Student: The target is a VOC family protein from Pseudomonadota: MILYTTLGSSDLARSKTFYDAVLTPLGATIVHDDDHAIGYRAGAGPSAGLMLMTPHNGAPASHGNGVMVALAADSPDQVDDIYDAAMATELATCEGEPGERDCVPGLYAAYFRDPDGNKLGALYFGPGPA

The starting nanobody, numbered sequentially, is: EVQVVESGGGLVQPGGSLRLSCAASGFSLANRHIMVGWYRQAPGNQHERVAIIVNDIIIIYPDSVKGRFTISRDNAKNTGYLQMNSLKSEDTAVYYCAAFSYRGDIGSYWGQGTQVTVSS

A model of the two together, with the target as the first chain:
């Protein structure tokens, strides 16, 4: 359904430092890299991509209120790894430490913002609470 | 009791090498929630992080030490390491090992520090 999602960046080198760390636990690789965009994709087949781009209109990047990109994790450990990597960059803002979420049975998640304020979640859907 | 203890500091000439050790006790470095970081403080400066290892997957260095310093850990010995090569006078500082979690419910544990002096 979704081919890729674009997030705004005011500094692609800074975004690359952040997303290289955050997406490594997911096995993502860079599939596009130029002066205006860095694109990531996980796995060998066609999959939804994540693109960091300087804004088309040339203005500084902004983030949308209520927008969040959910990264699919395969385990609670992978959620932890993504969150810890984000924090270790010193470029992230914590929006919710890794933990179980009561709103959905079996959901284990962490939430954070990238250096441009874009919100992300690392989510694992499992059989239920431990 | 939970603690970390640094060792391996000393006096070395420019271009020399040192290996610092961070021996953990009272907890296991194999705990996935615990990060190991190395920090330094020169007189009159704030603490600077010079290395962090995140669950053996992600290793981050600032540009000032990248390519010269290597962080590692040996879970069997419950010990973290900082290998420092091509040392410069600017690397002179007290070096601290820290074990901590980015989750607010686990405390931070700092060692006493070990002096590294790079001088002709």
């Amino acid at each position: 359904m979704i081919l890729y999602t674009t997030l705004g960046s005011s500094d692609l080198a800074r975004s690359k430092t952040f997303y290289d760390a955050v997406l490594t636990p997911l096995g993502a690789t860079i599939v596009h890299d130029d002066d205006h965009a860095i694109g990531y994709r996980a796995g060998a087949g066609p999959s939804a991509g994540l693109m960091l781009m300087t804004p088309h209109n040339g203005a500084p990047a902004s983030h949308g209120n209520g927008v969040m990109v959910a990264l699919a994790a395969d385990s609670p450990d992978q959620v932890d790894d993504i969150y810890d990597a984000a924090m270790a960059t010193e470029l992230a803002t914590c929006e919710g430490e890794p933990g179980e979420r009561d709103c959905v049975p079996g959901l284990y998640a962490a939430y954070f913002r990238d250096p441009d304020g874009n919100k992300l979640g690392a989510l694992y859907f499992g059989p239920g609470p431990a | 009791e939970v603690q970390v203890v640094e060792s391996g500091g000393g006096l070395v000439q420019p271009g020399g090498s040192l290996r610092l050790s961070c021996a953990a006790s009272g907890f296991s470095l194999a705990n996935r929630h615990i990060m190991v970081g190395w920090y330094r403080q020169a007189p009159g400066n704030q603490h600077e992080r010079v290395a962090i290892i995140v669950n053996d997957i992600i290793i981050i260095y600032p540009d000032s030490v990248k390519g010269r310093f290597t962080i590692s850990r040996d879970n069997a010995k419950n010990t973290g390491y900082l290998q420092m090569n091509s040392l410069k006078s600017e690397d002179t500082a007290v070096y601290y090992c820290a074990a901590f979690s980015y989750r607010g419910d686990i405390g931070s544990y700092w060692g006493q520090g070990t002096q590294v002096t790079v001088s002709s």

Tutor: All structures and outcomes here are computed predictions, and none has been confirmed by experiment.

Student: The first mutant is H33R, in CDR1, where the binder's His33 only grazes target Asp80. How does it fare?

Tutor: It ranks better and becomes the current lead. Arg33 makes no consistent target contact, although binder Arg103 now rests against target Tyr83. Any benefit seems indirect.

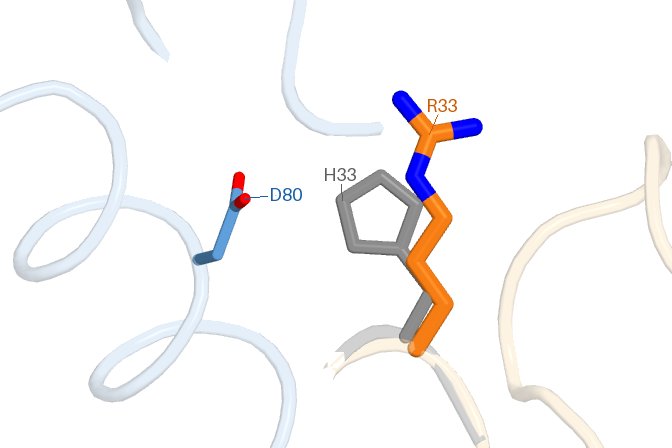
H33R near target Asp80, with the old side chain gray, the new one orange and the target blue. Only one of the repeated predictions is pictured each time, with dashes for its possible hydrogen bonds; the text counts only contacts that most of the models share.

Student: What about R103F? That CDR3 arginine forms salt bridges with target Asp80 and Asp84 and lies against Tyr83 and Pro98.

Tutor: Predicted affinity is far lower, and the nanobody cannot be placed reliably. Phenylalanine has no charge to pair with the aspartates, which probably matters.

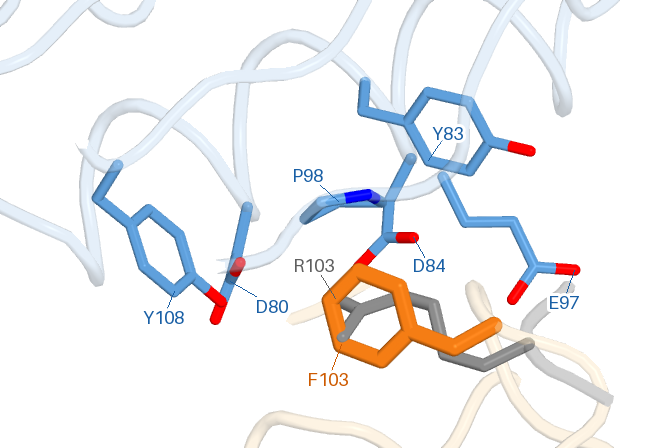
R103F overlaid on the earlier pose, with target Asp80, Tyr83, Asp84 and Pro98.

Student: Suppose R103H changes the same arginine, while N55E replaces a CDR2 asparagine that hydrogen-bonds to target Asp81?

Tutor: That ranks far worse, with no trustworthy pose. Histidine is shorter than arginine and mostly neutral, and glutamate may repel Asp81, so either substitution could be responsible.

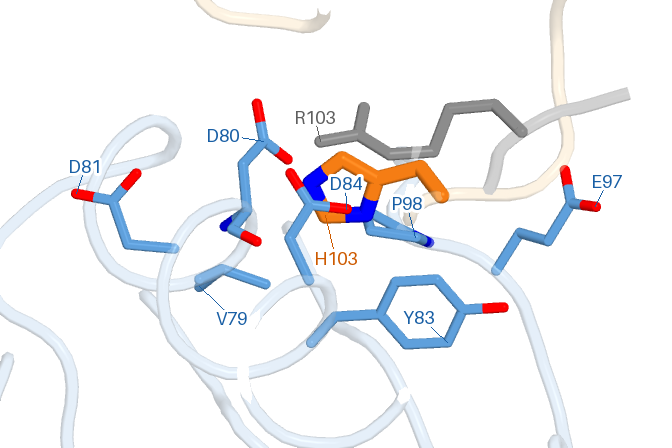
R103H overlaid on the earlier pose, with target Asp80, Asp81, Tyr83 and Asp84.

Student: And N55S with I58V? Binder Asn55 has that bond to Asp81, and Ile58 sits against Ala21 and Thr24 on a target helix.

Tutor: The pair is predicted to bind far worse, and its placement is uncertain. Serine may be too short to reach Asp81, but this mutant cannot separate that from the effect of valine.

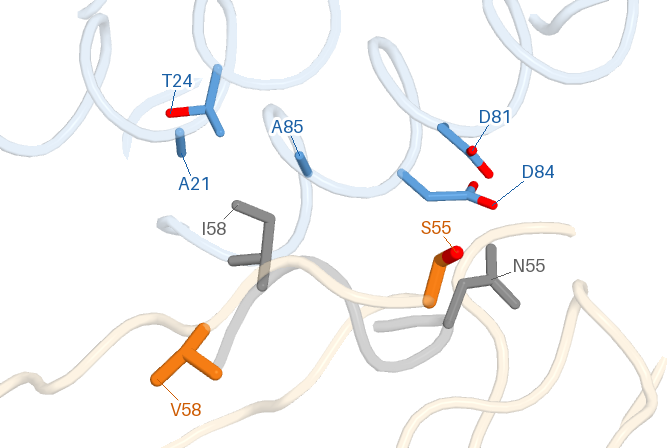
N55S and I58V with target Ala21, Thr24, Asp81, Asp84 and Ala85.

Student: Next come M35H and I60E together. Binder Met35 touches target Asp84, while Ile60 covers target Ala88 and Thr89.

Tutor: The ranking is about the same, so neither is kept. His35 hydrogen-bonds to Asp84, but Glu60 has no steady partner. Elsewhere, binder Arg33 gains a salt bridge, Arg32 loses one, and Ile52 comes off target Ala88. Gains and losses may cancel.

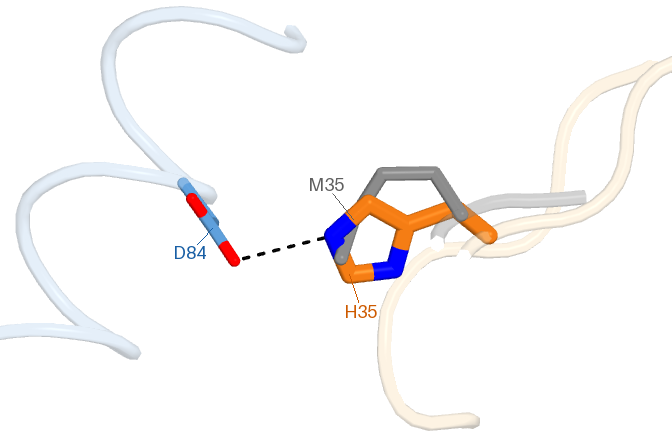
M35H beside target Asp84.

Student: What does F100I do? In CDR3, Phe100 has no lasting contact with the target.

Tutor: It outperforms the current lead in silico and is carried forward with H33R. Ile100 makes no steady contact either, but binder Arg33 now forms a salt bridge with target Asp80 and a hydrogen bond with Tyr108, while binder Arg103 leaves target Tyr83. Perhaps the smaller side chain lets the loops settle differently.

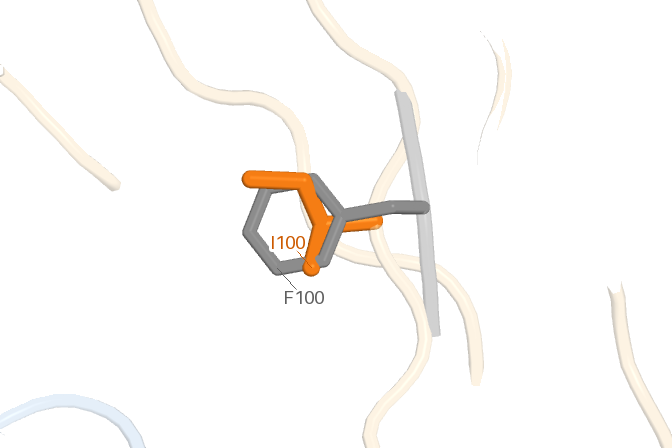
F100I, with no target residue close enough to draw.

Student: How about Y102L? The binder's Tyr102 leans on the target helix at Met87 and Ala88.

Tutor: It ranks far worse, and no dependable complex emerges. Leucine is hydrophobic too, so this patch may need the broad, flat face of a ring.

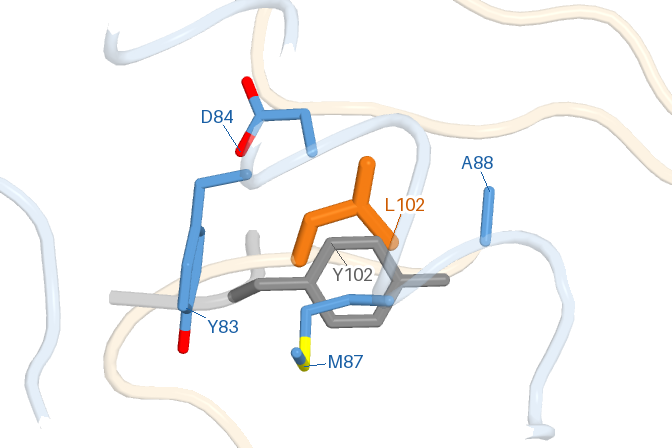
Y102L with target Tyr83, Asp84, Met87 and Ala88.

Student: Then R32S with M35N? Binder Arg32 makes salt bridges with target Asp77 and Asp81, and Met35 still touches target Asp84.

Tutor: Predicted affinity is lower. Asn35 hydrogen-bonds to Asp84, but Ser32 merely brushes the nearby aspartates. The lost salt bridges plausibly outweigh the new bond, though the two substitutions are not separated.

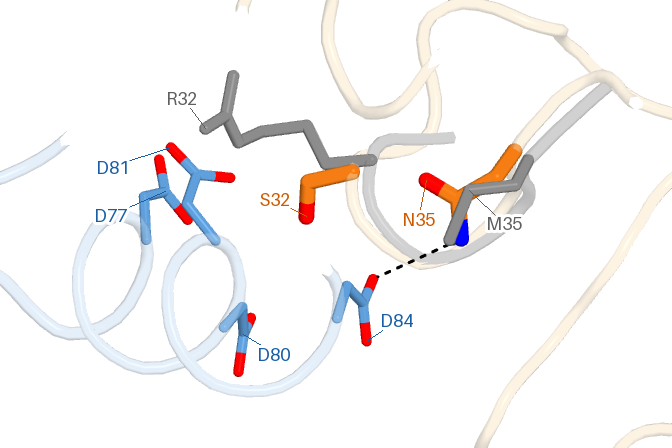
R32S and M35N with target Asp77, Asp80, Asp81 and Asp84.

Student: In CDR3, Gly104 hydrogen-bonds through its backbone to Glu97 in a target loop. What happens with G104D?

Tutor: The ranking hardly moves, and glycine stays. Asp104 keeps the backbone bond and adds packing against Glu97, but bringing like charges together may offset that.

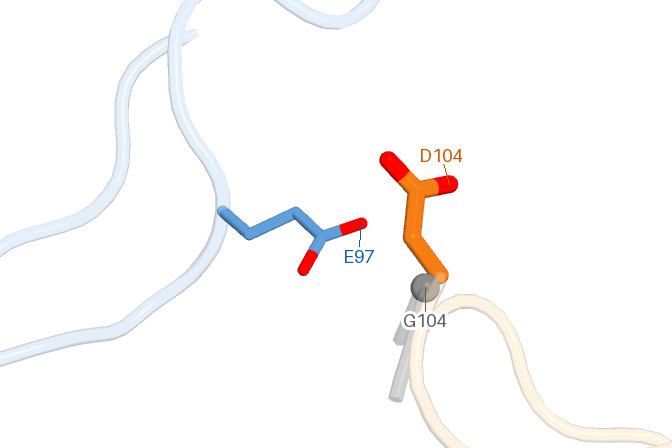
G104D beside target Glu97.

Student: And R103L? In the current lead, Arg103 pairs with target Asp80 and Asp84 and touches Pro98.

Tutor: It underperforms by a wide margin in silico, with no reliable pose. Leucine, phenylalanine and histidine all lack arginine's long, positively charged arm, which suggests that the salt bridges are what this position needs.

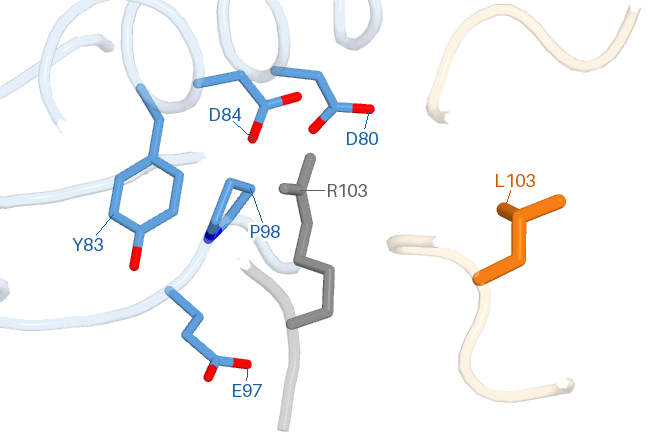
R103L overlaid on the earlier pose, with target Asp80, Asp84 and Pro98.

Student: What of R32K, at the binder arginine that bridges target Asp77 and Asp81?

Tutor: It is predicted to bind far worse. Lys32 scarcely reaches those aspartates, and binder Arg33 loses its links to target Asp80 and Tyr108. Charge alone seems insufficient, perhaps because arginine's forked tip can engage several oxygens at once. Why lysine costs more than the serine-containing mutant is uncertain, though the disturbance to Arg33 may contribute.

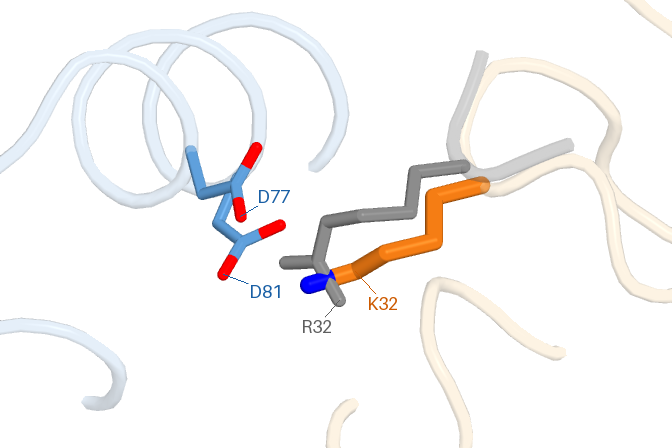
R32K with target Asp77 and Asp81.

Student: Now take R33L with I57N. Binder Arg33 holds target Asp80 and Tyr108, and Ile57 in CDR2 rests on target Asp81.

Tutor: This ranks far worse, leaving the binding geometry unresolved. Leucine can make neither of the arginine's polar contacts, a likely cost, but losing the isoleucine may also matter.

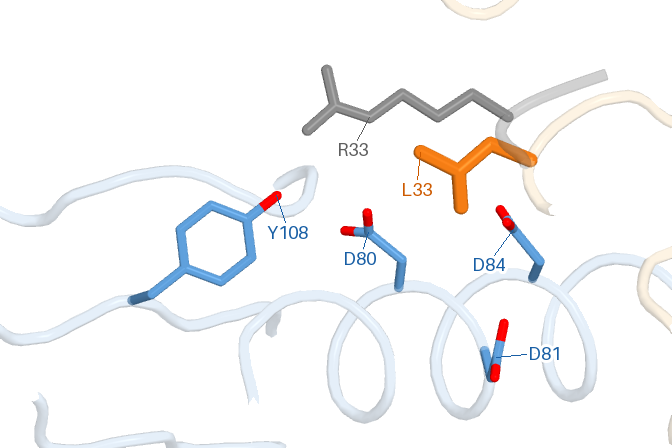
R33L with target Asp80, Asp81, Asp84 and Tyr108.

Student: How does M35H fare alone, replacing the methionine against target Asp84?

Tutor: Predicted affinity is higher, so it joins the current lead. His35 keeps the packing and adds a hydrogen bond to Asp84, although binder Ile58 loses touch with target Ala85. A polar ring probably suits the carboxylate better than methionine does. I60E may have masked this gain earlier, though that mutant also lacked F100I.

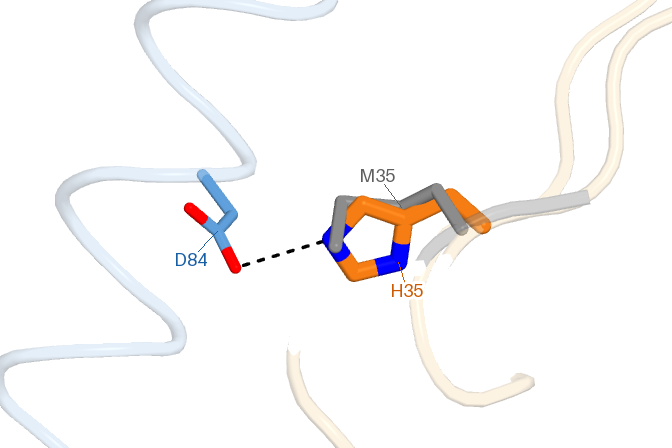
M35H with target Asp84.

Student: What about I58V with G104R? Binder Ile58 contacts target Ala21 and Thr24, and Gly104 has its backbone bond to target Glu97.

Tutor: The pair ranks better, and both are kept. Arg104 retains the backbone bond and adds packing and a salt bridge with Glu97. Val58 keeps the old contacts and reaches target Pro25 and Ala85, while binder Ile57 also meets Pro25. Charge pairing, a closer fit or both could explain the gain. Valine's acceptability here points toward N55S as the earlier liability.

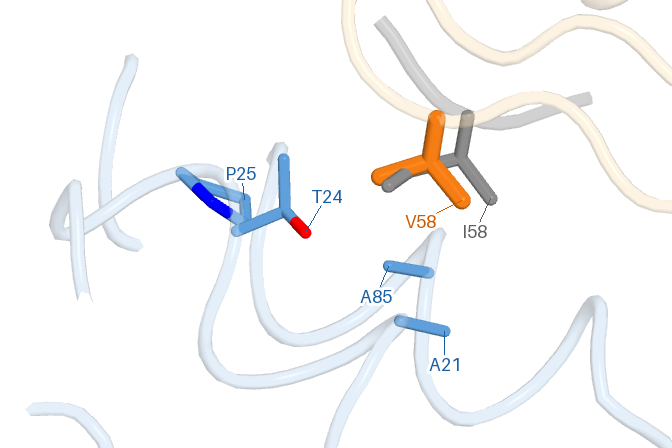
I58V with target Ala21, Thr24, Pro25 and Ala85.

Student: And Y102F? Binder Tyr102 now lies across target Asp84, Met87 and Ala88.

Tutor: Predicted binding is essentially unchanged, so tyrosine stays. Phe102 touches the same residues. Taken with the leucine result, this suggests that the ring matters and the hydroxyl is dispensable.

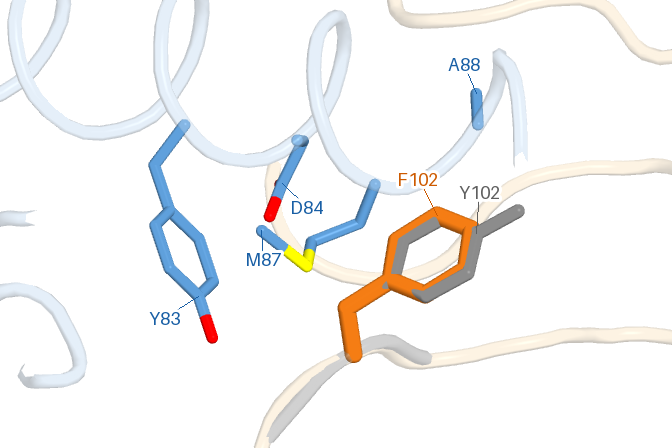
Y102F with target Tyr83, Asp84, Met87 and Ala88.

Student: What does V58T do, given that binder Val58 nestles among target Ala21, Thr24, Pro25 and Ala85?

Tutor: It ranks about level, and valine remains. Thr58 keeps only the contacts with Ala21 and Ala85. Its similar branched shape may be enough here.

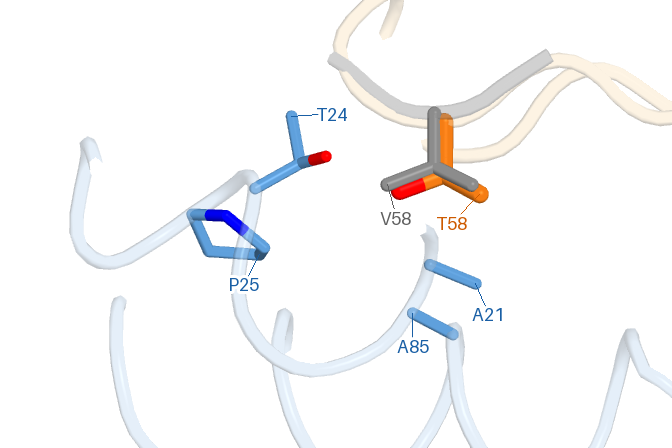
V58T with target Ala21, Thr24, Pro25 and Ala85.

Student: Which design ranks best overall?

Tutor: The one carrying H33R, M35H, I58V, F100I and G104R, which is predicted to bind far better than the start and has a confidently modelled interface: EVQVVESGGGLVQPGGSLRLSCAASGFSLANRRIHVGWYRQAPGNQHERVAIIVNDIVIIYPDSVKGRFTISRDNAKNTGYLQMNSLKSEDTAVYYCAAISYRRDIGSYWGQGTQVTVSS

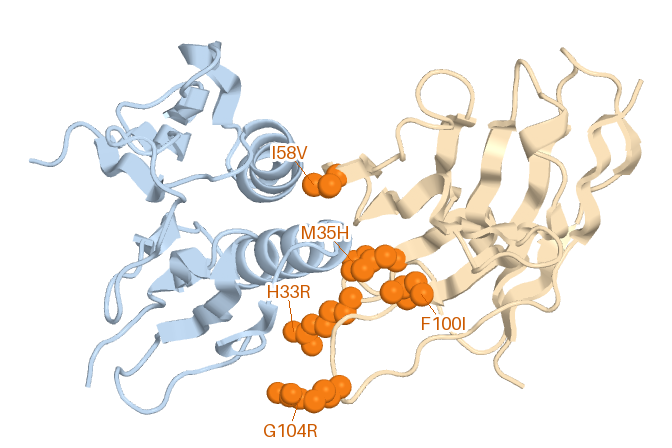
The final complex, with the target pale blue, the binder pale orange and side chains that differ from the start as orange spheres.

Student: So what does this target want from a binder?

Tutor: The predictions favor arginines facing its acidic surface: binder Arg32 for target Asp77 and Asp81, Arg33 for Asp80, Arg103 for Asp80 and Asp84, and possibly Arg104 for Glu97. They also favor hydrogen bonds from binder His35 and Asn55 to target Asp84 and Asp81, respectively.

For packing, they favor an aromatic ring at binder position 102, a small branched side chain at 58 and probably a hydrophobic one at 60, with isoleucine over phenylalanine at 100. They argue against uncharged residues at 103, lysine at 32 and leucine at 102. Less certainly, because the evidence comes from paired substitutions, they discourage serine at 32, glutamate at 60, and replacing Arg33, Asn55 or Ile57.